# Nanobody variants against ComE operon protein 1

The target is ComE operon protein 1 from Gammaproteobacteria.

Target sequence: MNVRIFFYTLLFVFSIAGSPAMADSPQTGDEIQVTVNVNTASAEELATLLSGVGLSKANAIVMYRDKNGPFESQDELSKVKGIGTATIAKNAQRLRVK

Starting nanobody, numbered sequentially along the chain: QVQLVESGGGLVQPGGSLRLSCVASGFTYDPDYGYIMGWFRQAPGKEREGLSLILMGFDALTSYSDSVKGRFTISRDNAKNTVYLQMNSLKPEDTAVYYCVALRPEGPRLREYWGQGTQVTVSS

Computed backbone of the complex, before any changes:
């Protein structure tokens, strides 16, 4: 599940996020868009794609959802030890619960 | 500063093979964090196209675009921060500049690092 979703998410971003054909590639744009579903992603995917979330915090996310059921909102992530509102805000554009 | 350097491009006949390499430097390795490396290409007059991604630092999870599945294989050497693209059964439509990319979260953005590109030309 998580590996397939990660691959399709990354592949989907590649297939949809076309870049301007004429641009010199400035470092200021977000040409590649990736999302991560906190209810299905592996700890490794979370630790790769979420800013401020290393493997230890990623394992805590997985343990929390295994014990308490899927997250219903991004804000519920703040119930995971070590994850506060600042971390959620940094990742708001990449986080998905659905 | 992070730098990506591609090599291995060149001229090859249809049906031939090439192996591209990309070395990333300037990354501080942290075993608690992953990052992504991969390959894009851009043919003249066309949009840049994603080819393949691989996770670095953890298990080697890979993805491929449909256009290259079965012909191209991505691999890595984590110790050298290096990614490879083995390109087999090359066709004239594979002619493009091939770019290495690395992706790492930095604050609210997924920071993109791009190489300068290496030319691959498939011509009889």
């Amino acid at each position: 599940m998580n590996v397939r979703i990660f691959f399709y998410t990354l592949l989907f971003v590649f297939s949809i996020a076309g870049s301007p054909a004429m641009a010199d590639s400035p470092q200021t744009g977000d040409e590649i868009q990736v999302t991560v579903n906190v209810n299905t992603a592996s700890a490794e995917e979370l630790a790769t794609l979420l800013s401020g979330v290393g493997l230890s915090k990623a394992n805590a996310i997985v343990m929390y959802r295994d014990k308490n059921g899927p997250f219903e909102s991004q804000d519920e992530l703040s119930k995971v030890k070590g994850i506060g509102t600042a971390t959620i805000a940094k990742n708001a554009q990449r986080l998905r619960v659905k | 500063q992070v730098q990506l350097v591609e090599s291995g491009g060149g001229l090859v006949q249809p049906g031939g093979s090439l192996r591209l390499s990309c070395v990333a430097s300037g990354f501080t390795y942290d075993p608690d964090y992953g990052y992504i490396m991969g390959w894009f290409r851009q043919a003249p007059g066309k949009e840049r196209e994603g080819l393949s991604l691989i996770l670095m630092g953890f298990d080697a999870l890979t993805s491929y675009s449909d256009s290259v599945k079965g012909r191209f294989t991505i691999s890595r050497d984590n110790a050298k921060n290096t990614v490879y693209l083995q390109m087999n059964s090359l066709k004239p439509e594979d002619t493009a500049v091939y770019y290495c990319v690395a992706l790492r979260p930095e604050g609210p953005r997924l920071r993109e690092y791009w190489g300068q590109g290496t030319q691959v030309t498939v011509s009889s």

All structures and effects on binding described here come from computation, not from measurement.

## CDR3 and CDR1

The first design makes the edit P108Y in the binder's CDR3, where the proline forms a backbone hydrogen bond to target R94. It is predicted to bind better. The pose shifts and Y108 lies against A89 and K90 on a target helix, suggesting that the larger ring gains more in packing than the hydrogen bond offered. This becomes the parent sequence.

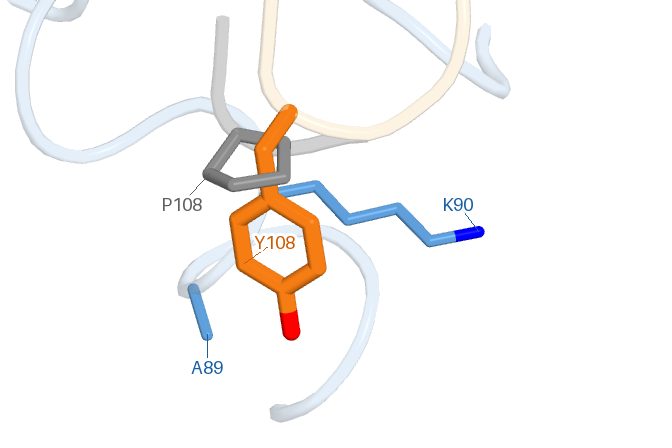
P108Y beside target A89 and K90, with the old side chain gray, the new one orange and target residues blue. Dashes in these pictures mark polar contacts in a single prediction; the text follows the consensus of the predictions, so the two can differ.

Next, G34D in CDR1 and G107L in CDR3 replace glycines whose backbones hydrogen-bond to target A47 and S51, respectively. The pair is predicted to impair binding severely. No reliable pose emerges; one or both sites may lack room for a side chain.

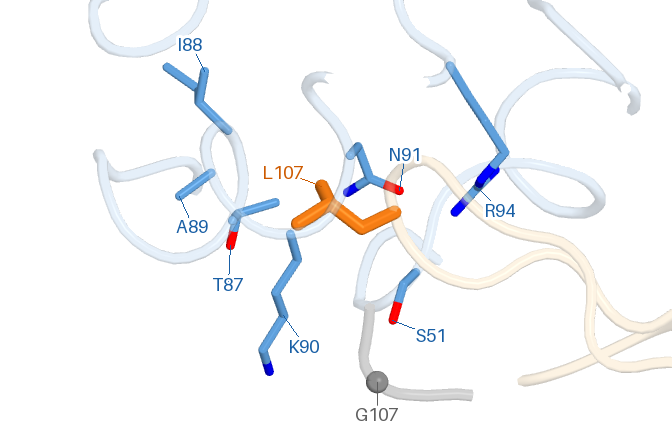
G107L laid onto the parent's pose, near target S51, N91 and R94.

D32Y and E112K come together. In CDR1, D32 touches target G54 and L55 and hydrogen-bonds to the latter's backbone. In CDR3, E112 lies against the like-charged target E31 and bonds to the backbone of I32. The design is inferior by the score. In a shifted pose, Y32 keeps only the backbone-to-backbone bond and K112 only packing against I32. The lost hydrogen bonds may outweigh any relief of charge repulsion.

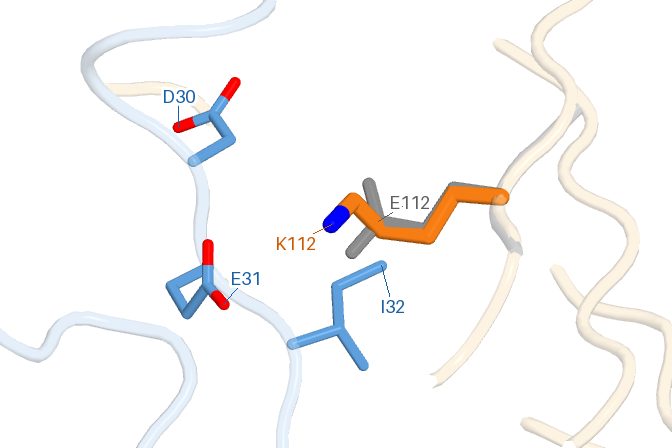
E112K near target D30, E31 and I32, with the parent laid onto the new pose.

L110E changes a CDR3 leucine that rests on target V34. Predicted binding is far worse, and the complex cannot be placed with confidence. A carboxylate is probably costly to bury against this nonpolar spot.

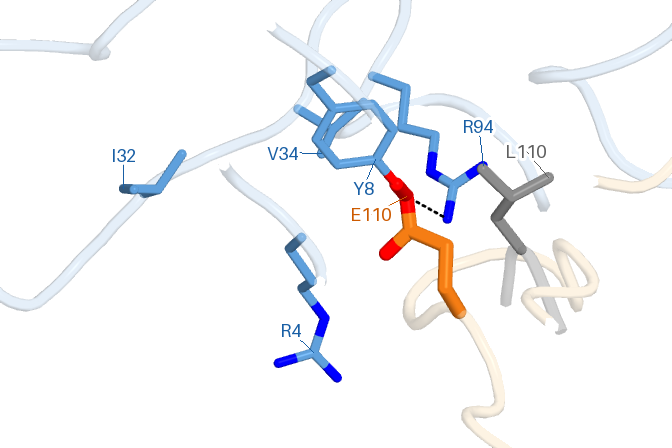
L110E among target I32, V34 and R94.

In CDR1, Y33 covers target V53 and G54, and Y33S exchanges it for serine. This is predicted to diminish binding. The pose is uncertain, but serine is presumably too small to cover that loop as the ring does.

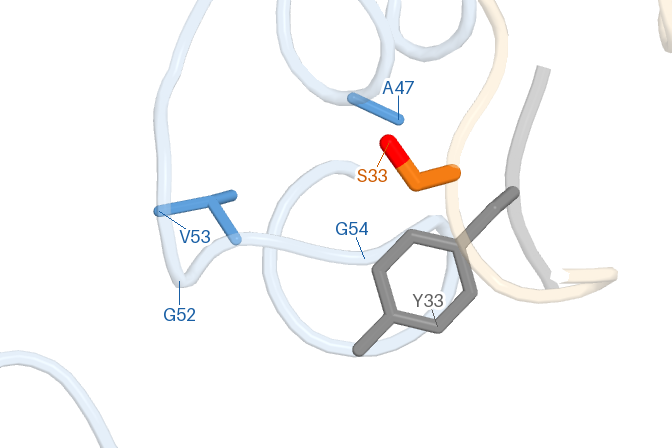
Y33S beside target G52, V53 and G54.

## Around the target's E44–L49 helix

F58H alters a CDR2 ring that contacts target E44, A47 and L55, while L103I alters a CDR3 contact with target I32. The design is predicted to bind worse. The pose shifts, with I103 still on I32 and H58 engaging only E44. The more polar ring's reduced packing is a plausible cause, though the two edits cannot be separated.

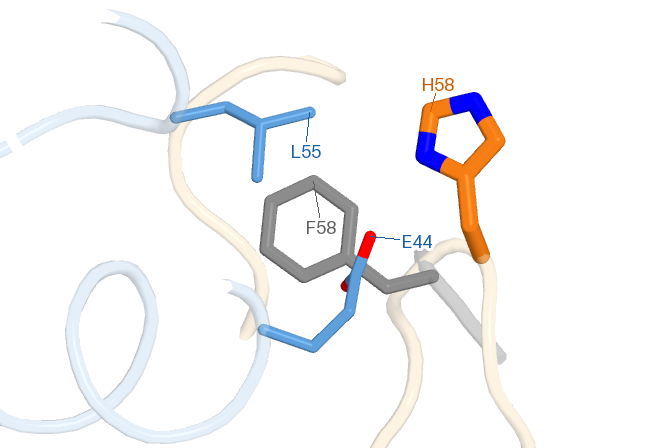
F58H near target E44 and L55, with the parent laid onto the new pose.

I36N replaces a CDR1 residue touching target T48, and P105L replaces the CDR3 proline nestled against T48, L49, L50 and S51. Together they are far inferior by the score and give no trustworthy pose. Asparagine may be too polar, or leucine may disturb the loop shape that proline sets.

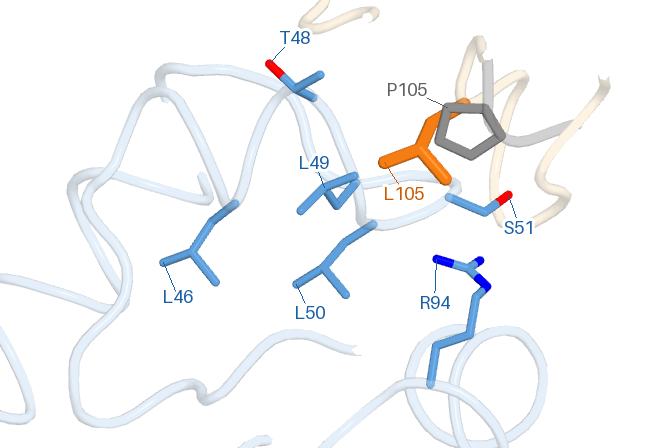
P105L laid onto the parent's pose, beside target T48 through S51.

Within CDR2, L53F is paired with F58V. L53 only grazes target L10, whereas F58 spans target E44, A47 and L55. Predicted binding falls steeply, leaving no dependable structure. Both designs that replace F58 fare worse, which hints that its ring matters, although each carries a second edit.

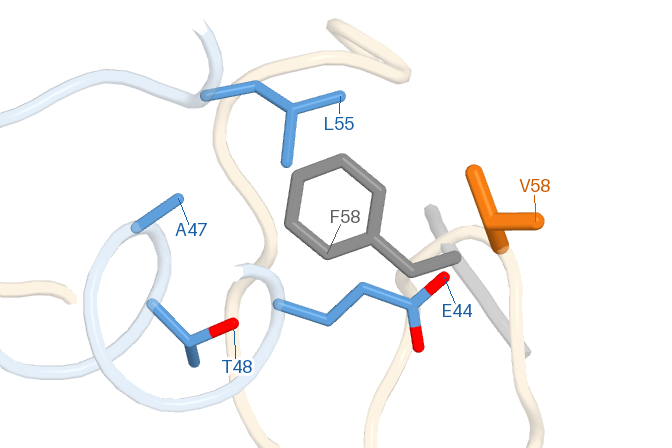
F58V laid onto the parent's pose, near target E44, A47 and L55.

Y33N returns to the tyrosine over target V53 and G54. It is predicted to impair binding. As the binder moves, N33 hydrogen-bonds to the backbone of target A47, but the ring's packing disappears, as does binder G34's bond to A47. With serine also inferior, a small polar side chain seems a poor substitute here.

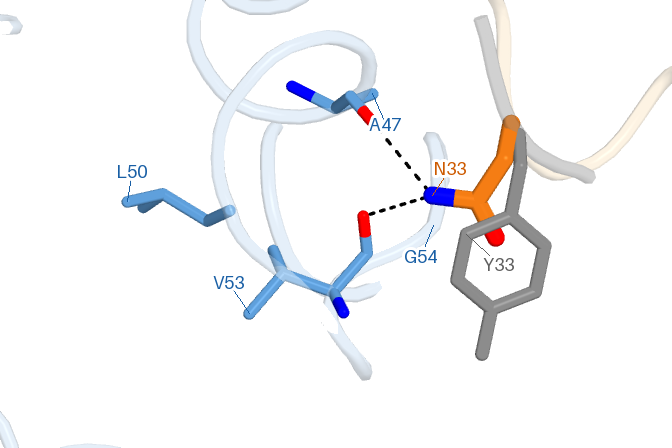
Y33N near target A47, V53 and G54, with the parent laid onto the new pose.

The binder's own L55, in CDR2, touches target T48. The edit L55M is predicted to boost binding greatly. In an adjusted pose, M55 reaches target E44 and E45 as well as T48, and framework S63 meets target F7. The longer, unbranched side chain probably lies more easily along the helix, against the glutamates' aliphatic stems. M55 joins Y108 in the parent sequence.

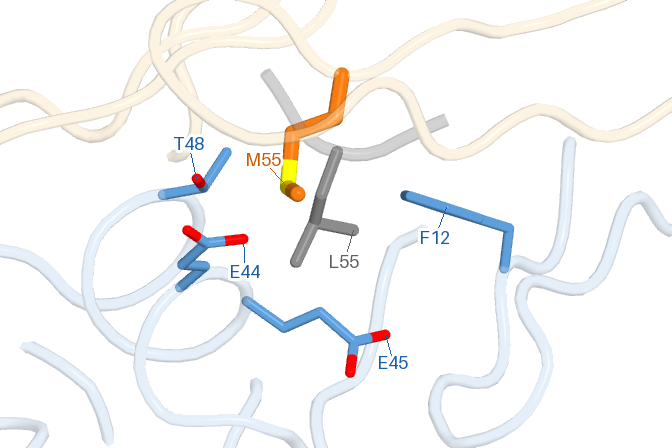
L55M against target E44, E45 and T48.

## The A89–R94 helix and the N-terminal segment

Y108P restores the original proline where tyrosine now contacts target A89 and K90. This design is predicted to bind worse. The pose shifts and P108 merely brushes target K90 and R94, so the ring's packing appears useful with M55 present too.

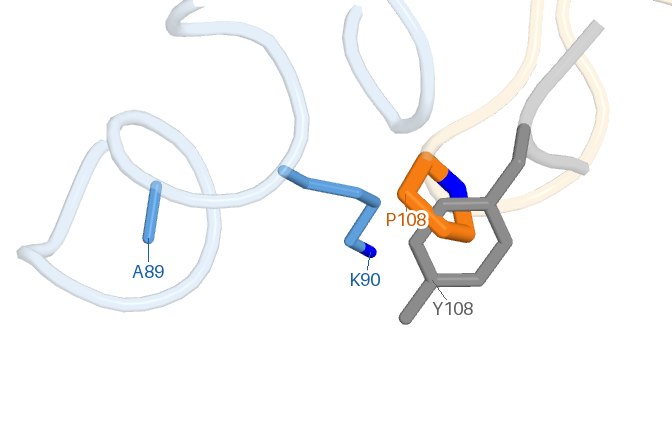
Y108P beside target A89 and K90.

In the current parent sequence, binder L53 sits among target I5, F12 and F14. Swapping it for its isomer, L53I, is predicted to diminish binding. I53 makes only glancing contact with target F6, and binder S63 loses F7. Branching nearer the backbone may fit this hydrophobic segment less well.

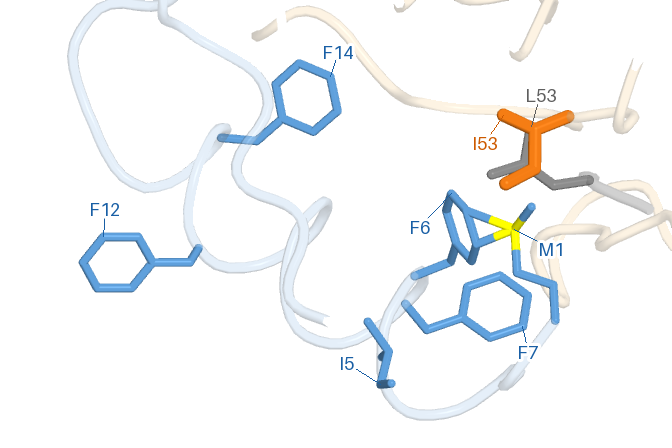
L53I among target I5, F6, F12 and F14.

L53W changes the same leucine, alongside P105T at the proline against target T48 through S51. The result is far inferior by the score. W53 finds target I5 and I32, but T105 keeps only S51. Binder G107 also loses its bond to S51, and Y108 its contact with A89. This suggests that proline organizes CDR3, though the bulky tryptophan may share the blame.

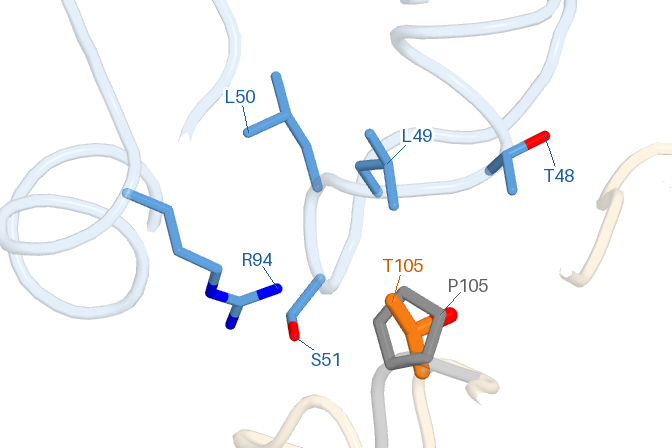
P105T beside target T48, L49, L50 and S51.

D32F edits the CDR1 residue whose backbone pairs with target L55, and Y108F removes the hydroxyl from the ring on target A89 and K90. The combination is predicted to bind far worse. F108 keeps both partners, but F32 loses the backbone bond, and in the shifted pose binder G34, F58 and D59 each lose a contact. The damage appears to center on position 32, without that edit being isolated.

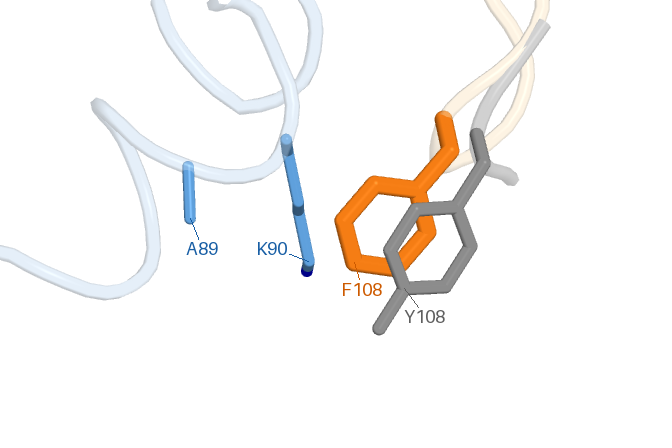
Y108F at target A89 and K90, with the parent laid onto the new pose.

## The D30–I32 loop and the helical contacts

I36L comes with E112A. Binder I36 touches target F7 and T48, while E112 lies against target E31 and I32 and hydrogen-bonds to the I32 backbone. The design is superior by the score. The pose shifts, L36 contacts target T48 and L49, and A112 rests on E31. Binder L110 gains a backbone hydrogen bond to target D30, and framework W114 bonds to and packs against E31. A small neutral residue may let this acidic loop approach, though leucine's fit could also contribute. Both edits enter the parent sequence.

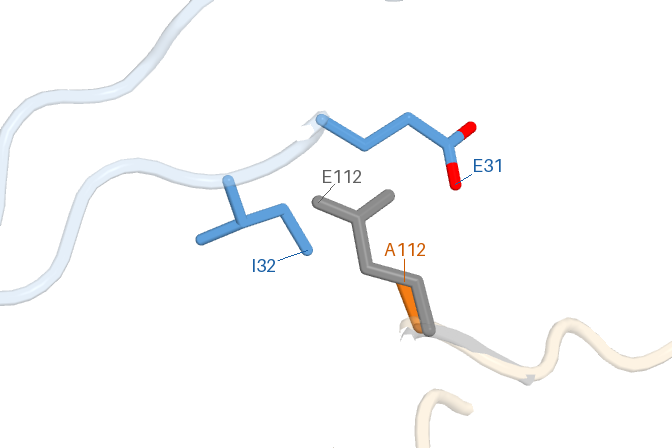
E112A near target E31 and I32, with the parent laid onto the new pose.

M55V and Y108F change the methionine along target E44, E45 and T48 and the tyrosine now touching target P26, A89 and K90. They are predicted to impair binding. V55 scarcely reaches T48, while F108 gives up P26 and gains a backbone bond to target R94. Shorter reach at position 55 would fit methionine's advantage over leucine, but the missing hydroxyl may also count.

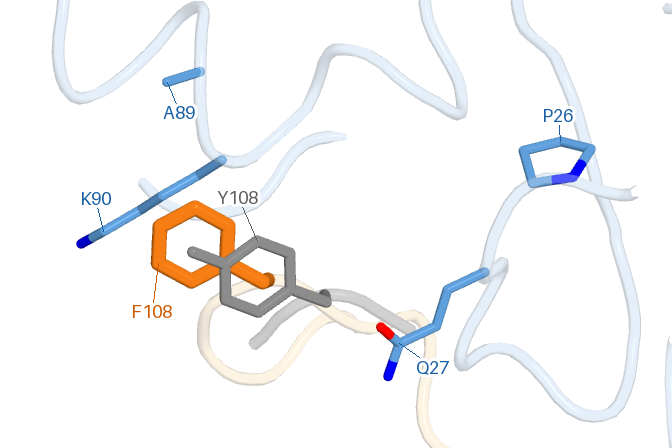
Y108F near target P26, A89 and K90.

## The whole interface

The best design carries I36L, L55M, P108Y and E112A. Its interface is confidently modelled, and it is predicted to bind far better than the start.

Final sequence: QVQLVESGGGLVQPGGSLRLSCVASGFTYDPDYGYLMGWFRQAPGKEREGLSLIMMGFDALTSYSDSVKGRFTISRDNAKNTVYLQMNSLKPEDTAVYYCVALRPEGYRLRAYWGQGTQVTVSS

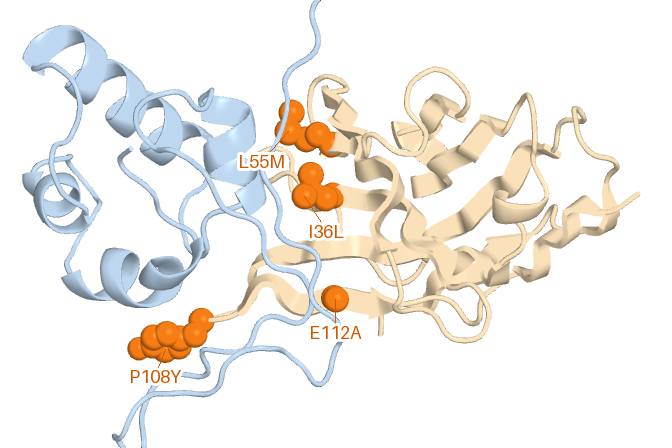
The final complex, with the target pale blue, the binder pale orange and side chains that differ from the start as orange spheres.

The predictions favor a binder that covers the target's E44–L49 helix and the following loop with largely nonpolar side chains: a long, flexible methionine at 55 and a ring at 33, and, on evidence from paired edits, F58, P105 and L36. Backbone hydrogen bonds from binder D32, G34 and G107 appear to secure this region. Beyond it, they favor tyrosine at 108 against target A89 and K90, leucine at 110 against V34, leucine at 53, and possibly a small neutral residue at 112 beside the acidic loop.

They disfavor small polar residues at 33, an acid at 110, proline at 108 and isoleucine at 53. Less certainly, they also argue against shortening residue 55, putting an aromatic at 32, or giving side chains to the glycines at 34 and 107.